# Designing a minibinder against the DNA polymerase III chi subunit

The target was the chi subunit of DNA polymerase III from Gammaproteobacteria.

Target sequence: MRIDFYVSQDSQPQARLTLACRLVRRAWLAGLPVFVLCSDDAQLAQMDDMLWHLRPQFFMPHSRFDDNPSAPVVLGIDCWPVQDNSVLINLCMQPAPRVDQLDRVIELVCQTPELLQQSRTNFLHYRKLGFQPQRVEL

Starting binder: MELRVAIVRENGKVEVWIFKRWKGINKTIELLVYDKDTDLEKLKEKIKKDEKKKLGPNDTLEVIILER

Every structure and effect described here was computed, and none was measured in a laboratory.

## The binder's face over target Trp52 and Pro61

Round 1 made the swaps R4K and R21H. Binder Arg4, on strand 1, hydrogen-bonded to the backbone of target Trp52 and lay against Trp52 and Phe59. Binder Arg21, on strand 2, touched Trp52 and formed a salt bridge with target Asp49. The pair was predicted to be neutral, so the starting design remained the incumbent, or running best. Lys4 reproduced the arginine's contacts, while His21 traded the salt bridge for a hydrogen bond to Trp52, which may have compensated.

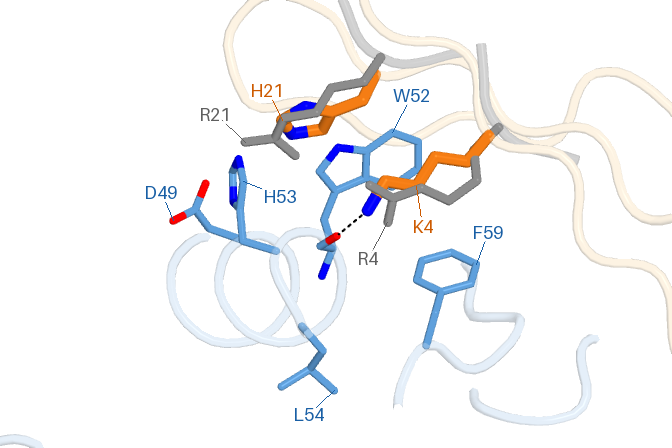
R4K and R21H near target Asp49, Trp52 and Phe59, with old side chains in gray, new ones in orange and target residues in blue. Each close-up shows one of several predicted models, with close polar atoms joined by dashes; the discussion ignores those that don't recur across predictions.

Round 2 tried W17Y and F19Y on strand 2. Binder Trp17 rested on target Pro61, Ala71 and Pro72, and binder Phe19 on Trp52, Phe59 and Pro61. Predicted binding was weaker. Tyr17 no longer reached Ala71, while Tyr19 kept the old contacts and hydrogen-bonded to the backbone of target His62. The smaller ring at 17 or the added hydroxyl at 19 could have been responsible.

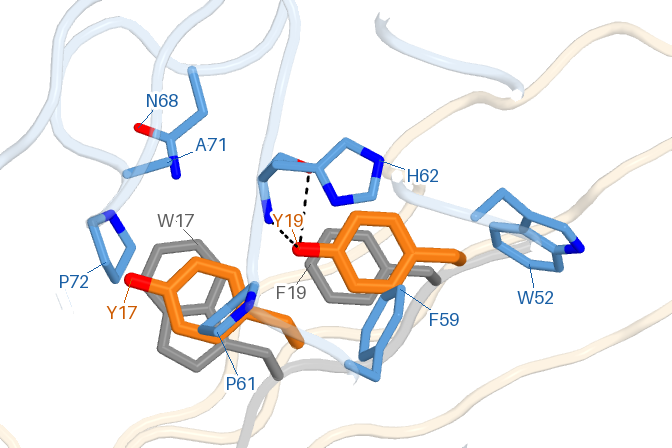
F19Y and W17Y beside target Trp52, Phe59, Pro61, His62, Ala71 and Pro72.

Round 3 combined F19W with L66I. Binder Phe19 covered target Trp52, Phe59 and Pro61, and Leu66, on strand 4, met the latter two as well as target Trp28. The predicted effect was negligible, and neither swap was kept. Trp19 extended to target Met60, whereas Ile66 retained only Trp28. Gains and losses in nonpolar contact may have roughly cancelled.

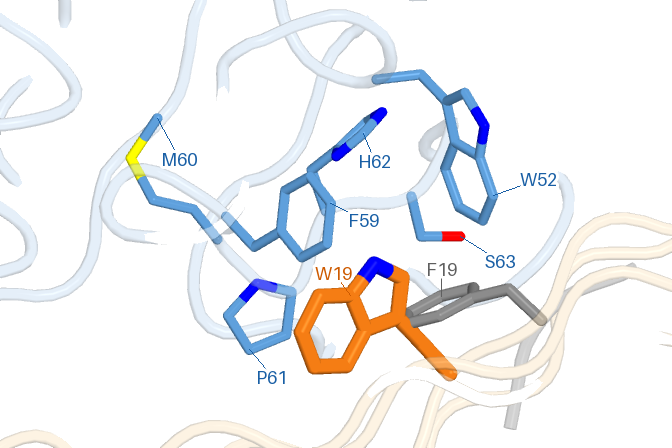
F19W among target Trp52, Phe59, Met60 and Pro61.

## The binder's C-terminal end and the target's acidic patch

Round 4 paired L66I with R68Q. Binder Leu66 sat on target Trp28, Phe59 and Pro61, and the terminal Arg68 lay against Trp28 and hydrogen-bonded to its backbone. This was computed to be highly unfavorable. The variant could not be placed reliably on the target. Since Ile66 had been tolerated in round 3, suspicion fell on the loss of Arg68, although Trp19 might have masked a cost earlier.

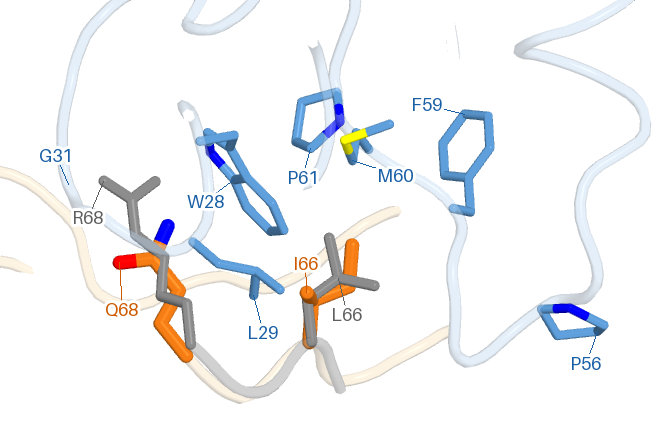
L66I and R68Q near target Trp28, Phe59 and Pro61.

Round 5 introduced R21N and N26M. Binder Arg21 paired with target Asp49, binder Asn26 on strand 3 hydrogen-bonded to target Asp48, and both leaned on Trp52. The predicted effect was negative. Both new residues still touched Trp52, and Met26 reached target His62, but neither bonded to an aspartate. Leaving these acidic groups without their partners was a plausible cost.

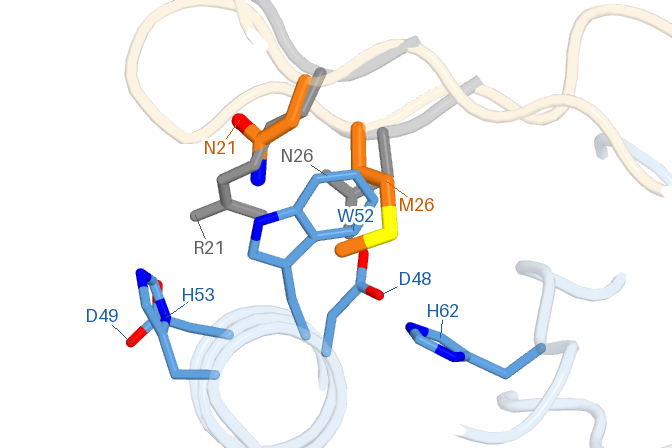
N26M and R21N beside target Asp48, Asp49, Trp52 and His62.

In round 6, R21D replaced the binder's partner for target Asp49, and L66M replaced the leucine lying on target Trp28, Phe59 and Pro61. Predicted binding was far weaker. No trustworthy pose emerged from which to read contacts. An aspartate facing Asp49 would be expected to repel it, but the methionine may also have contributed.

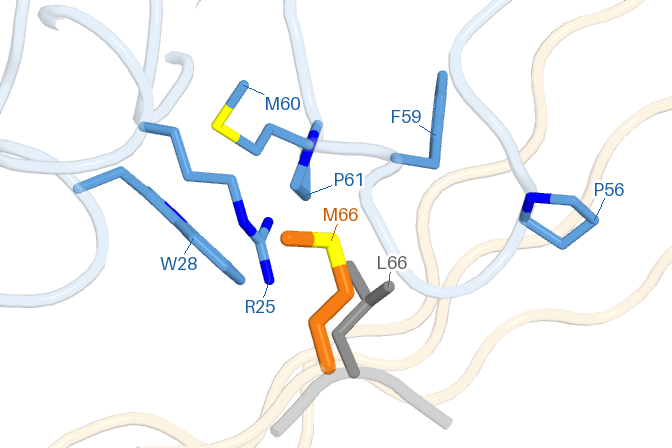
L66M near target Trp28, Phe59 and Pro61, with the variant superimposed on the earlier design's pose.

Round 7 exchanged two binder arginines through R21Y and R68S. The first had engaged target Asp49 and Trp52, and the second target Trp28. The combination was predicted to be strongly deleterious. Tyr21 hydrogen-bonded to Asp49 and lay on Trp52 and target His53, but Ser68 only grazed target Leu29. Serine was probably too short to hold Trp28, and the loss of two positive charges may have added to the cost.

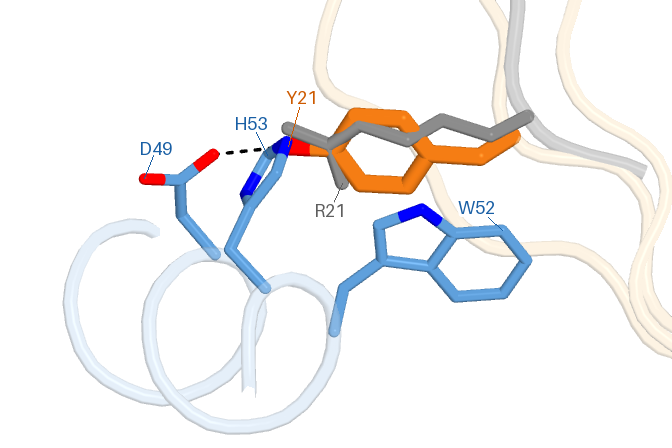
R21Y next to target Asp49, Trp52 and His53.

Round 8 revisited R21H, now with L66R. Binder Arg21 had supplied the salt bridge to target Asp49, and Leu66 nonpolar contact with target Trp28, Phe59 and Pro61. The predicted effect was strongly negative. His21 merely rested on Trp52. Arg66 hydrogen-bonded to the backbone of target Gln57 and Phe59, but came close to target Arg25. As His21 had been tolerated in round 1, repulsion between these arginines was a likely cause.

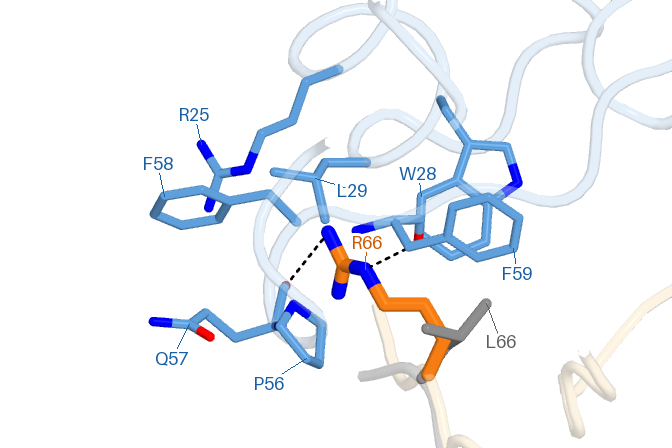
L66R among target Arg25, Trp28, Gln57, Phe58 and Phe59.

## Strand ends and the surface around target Pro56

Round 9 tested E2L and E67S. Binder Glu2 only brushed target Trp52, and Glu67 was similarly peripheral to target Trp28 and Leu29. Predicted binding was essentially unchanged, and the incumbent stayed. Leu2 settled against Trp52 and Ser67 remained marginal, while binder Glu62 and Ile64 lost contact with target Pro56 and Phe59, respectively. Neither swapped glutamate appeared essential.

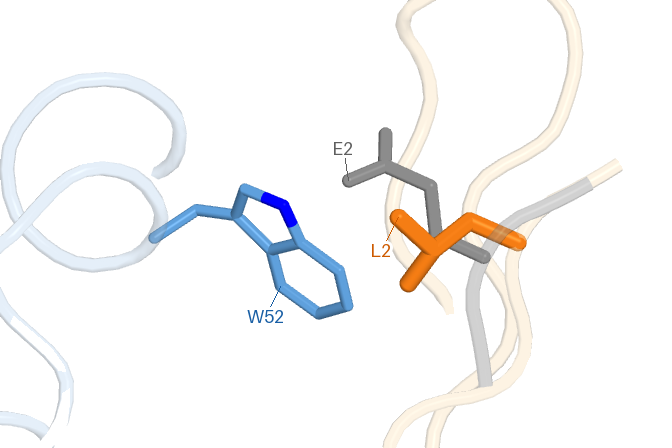
E2L beside target Trp52.

Round 10 brought in F19P and E62D. Binder Phe19 spanned target Trp52, Phe59 and Pro61, and Glu62, on strand 4, lay against target Pro56. The swaps were computed to be unfavorable. Pro19 touched only Trp52, and the shorter Asp62 scarcely reached Pro56. Besides giving up these contacts, the variant may have distorted strand 2, because proline lacks the backbone NH used in strand pairing.

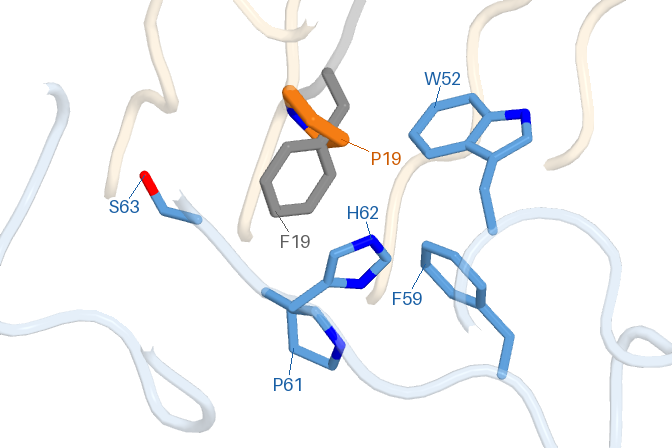
F19P near target Trp52, Phe59 and Pro61.

Round 11 applied E2Q and I64E. Binder Glu2 was at the fringe of target Trp52, whereas Ile64 sat on target Pro56 and Phe59. These swaps were predicted to be deleterious. Gln2 gained a hydrogen bond to Trp52, but Glu64 left Phe59 and hardly met Pro56, and neighboring strand 4 contacts also lapsed. A carboxylate was probably a poor match for this nonpolar surface.

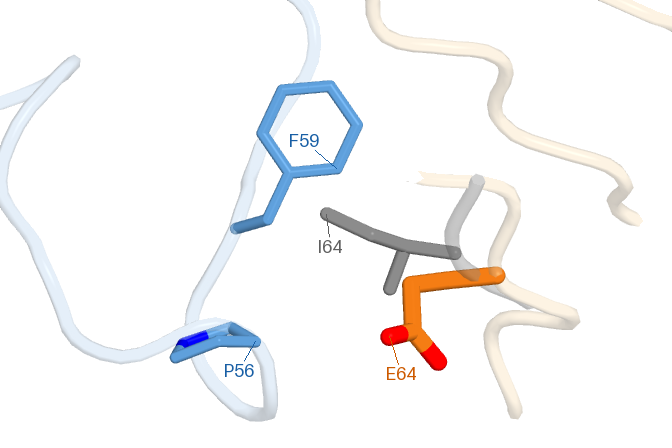
I64E facing target Pro56 and Phe59.

Round 12 joined E62M to R68Y. Binder Glu62 touched target Pro56, and Arg68 held target Trp28 through packing and a backbone hydrogen bond. Predicted binding was much weaker. Met62 reached Pro56 and Phe59, though binder Ile64 lost the latter, and Tyr68 hydrogen-bonded to Trp28 and touched target Leu29. These contacts did not explain so large a drop, but again a variant lacking Arg68 had fared poorly.

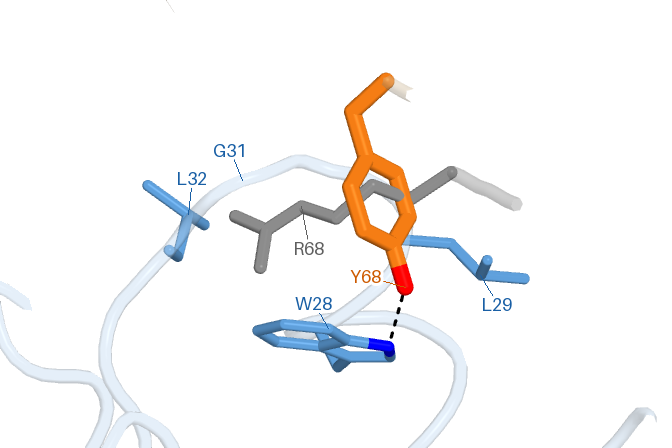
R68Y beside target Trp28 and Leu29.

## Around target Trp52 and Asp48, and away from the interface

Round 13 returned to R4K, this time with W22V. Binder Arg4 bonded to the backbone of target Trp52 and lay on Trp52 and Phe59, while Trp22, on strand 2, had no persistent target contact. The result was computed to be favorable, and this design became the incumbent. Lys4 kept the same contacts and Val22 stayed off the target, leaving the gain unexplained. An effect on the binder's own fold was possible, but neither swap was tested alone.

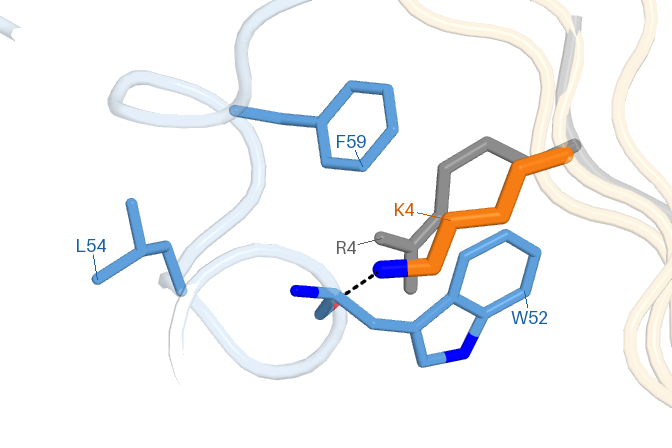
R4K against target Trp52 and Phe59.

Round 14 made K4I and N26Q in the new incumbent. Binder Lys4 hydrogen-bonded to the backbone of target Trp52, and Asn26 to target Asp48, with both resting on Trp52. The pair was predicted to be severely deleterious. Ile4 retained nonpolar contact but could not make the side-chain hydrogen bond. Gln26 lost steady contact, and binder Thr28 lost its bonds to target Ser63 and Asp67. New salt bridges, from binder Glu2 to target Arg55 and binder Lys27 to Asp48, apparently did not compensate.

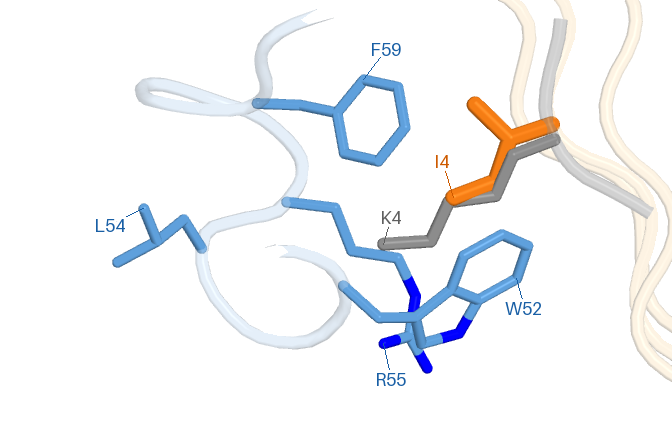
K4I near target Trp52, Arg55 and Phe59.

Round 15 combined F19T and E51L. Binder Phe19 lay across target Trp52, Phe59 and Pro61, whereas Glu51, in the binder's helix, made no lasting target contact. Predicted binding was stronger, and both swaps passed into the next incumbent. Thr19 kept Trp52 and Phe59, binder Ala6 now touched Pro61, and binder Ile25 met target Arg64. Leu51 remained off the interface. Threonine favors strands and may have let the sheet settle differently, although leucine could instead have helped the helix.

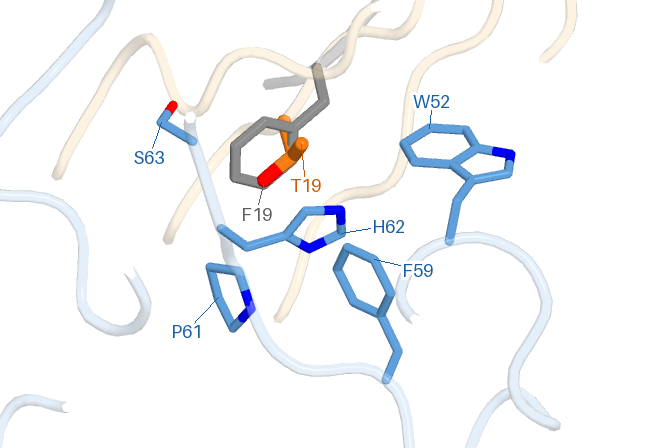
F19T beside target Trp52, Phe59 and Pro61.

Round 16 tried N26T and E30K on strand 3. Binder Asn26 now hydrogen-bonded to target Asp48 and His62 and touched Trp52, while Glu30 had no stable target partner. The predicted effect was close to nil, so neither was retained. Thr26 still bonded to Asp48 and touched Trp52 and His62, Lys30 stayed clear, and binder Arg21 gained a salt bridge to Asp48. A short polar side chain seemed sufficient at 26.

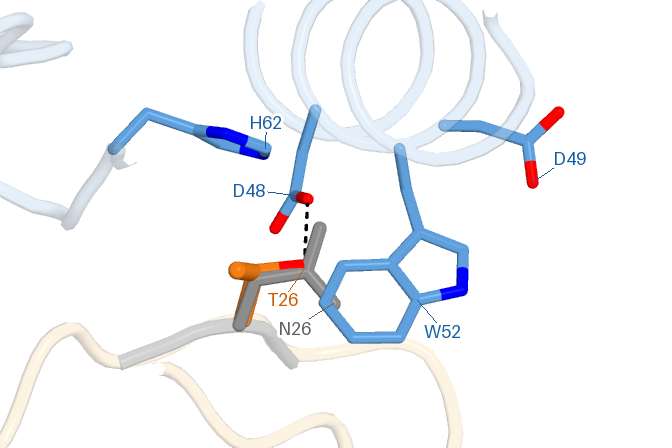
N26T among target Asp48, Trp52 and His62.

Round 17 paired K4I with T19Y. Binder Lys4 and Thr19 both lay on target Trp52 and Phe59, with the lysine also bonding to the Trp52 backbone. This was computed to be very unfavorable, and the swaps were discarded. The binder shifted, bringing Ile4 to target Pro72 and Tyr19 to target Trp28, Pro61 and the Phe59 backbone. Both had left Trp52, perhaps because the lysine's hydrogen bond was gone or the tyrosine fitted poorly.

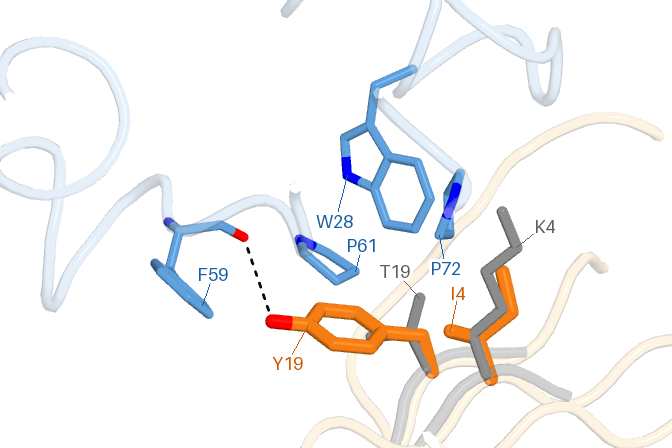
T19Y and K4I near target Trp28, Phe59, Pro61 and Pro72, with the old binder superimposed on the new pose.

## The interface as a whole

The best design came from round 15 and carried R4K, F19T, W22V and E51L. Its interface was modelled with confidence, and its predicted binding was far stronger than that of the starting binder.

Final binder: MELKVAIVRENGKVEVWITKRVKGINKTIELLVYDKDTDLEKLKEKIKKDLKKKLGPNDTLEVIILER

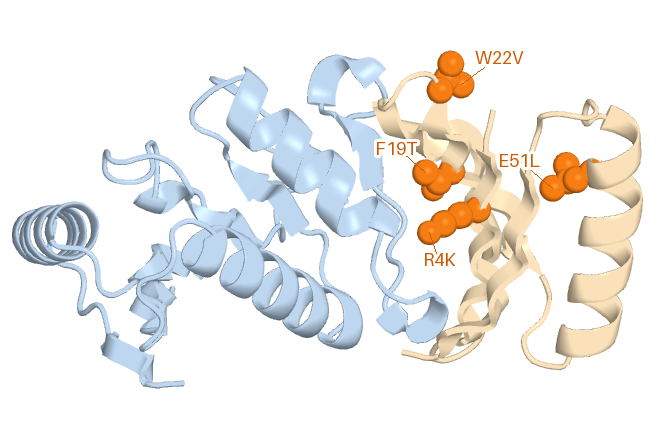
The final complex, with the target in pale blue, the binder in pale orange and side chains that differ from the start as orange spheres.

The predictions favored a binder sheet covering target Trp28, Trp52, Pro56, Phe59 and Pro61, with polar groups reaching the nearby backbone and aspartates. Because swaps came in pairs, each preference remained an inference. Binder position 4 suited lysine or arginine, long enough to lie on Trp52 and bond to its backbone. Arg68 played a similar part at Trp28, and every variant replacing it was predicted to bind far more weakly. Position 26 suited a short polar residue, asparagine or threonine, directed at target Asp48. Arg21 complemented target Asp49, although histidine was tolerated in one pairing.

For nonpolar contact, the predictions favored keeping binder Trp17 over the target's Pro61 and Pro72, Ile64 over Pro56 and Phe59, and Leu66 against Trp28. Position 19 did not require a ring: threonine served in the best design, alongside Val22 and Leu51 away from the interface. The predictions argued against acidic residues at binder 21 or 64, arginine at 66 near target Arg25, proline or tyrosine at 19, longer side chains at 26, and isoleucine in place of the hydrogen-bond donor at 4.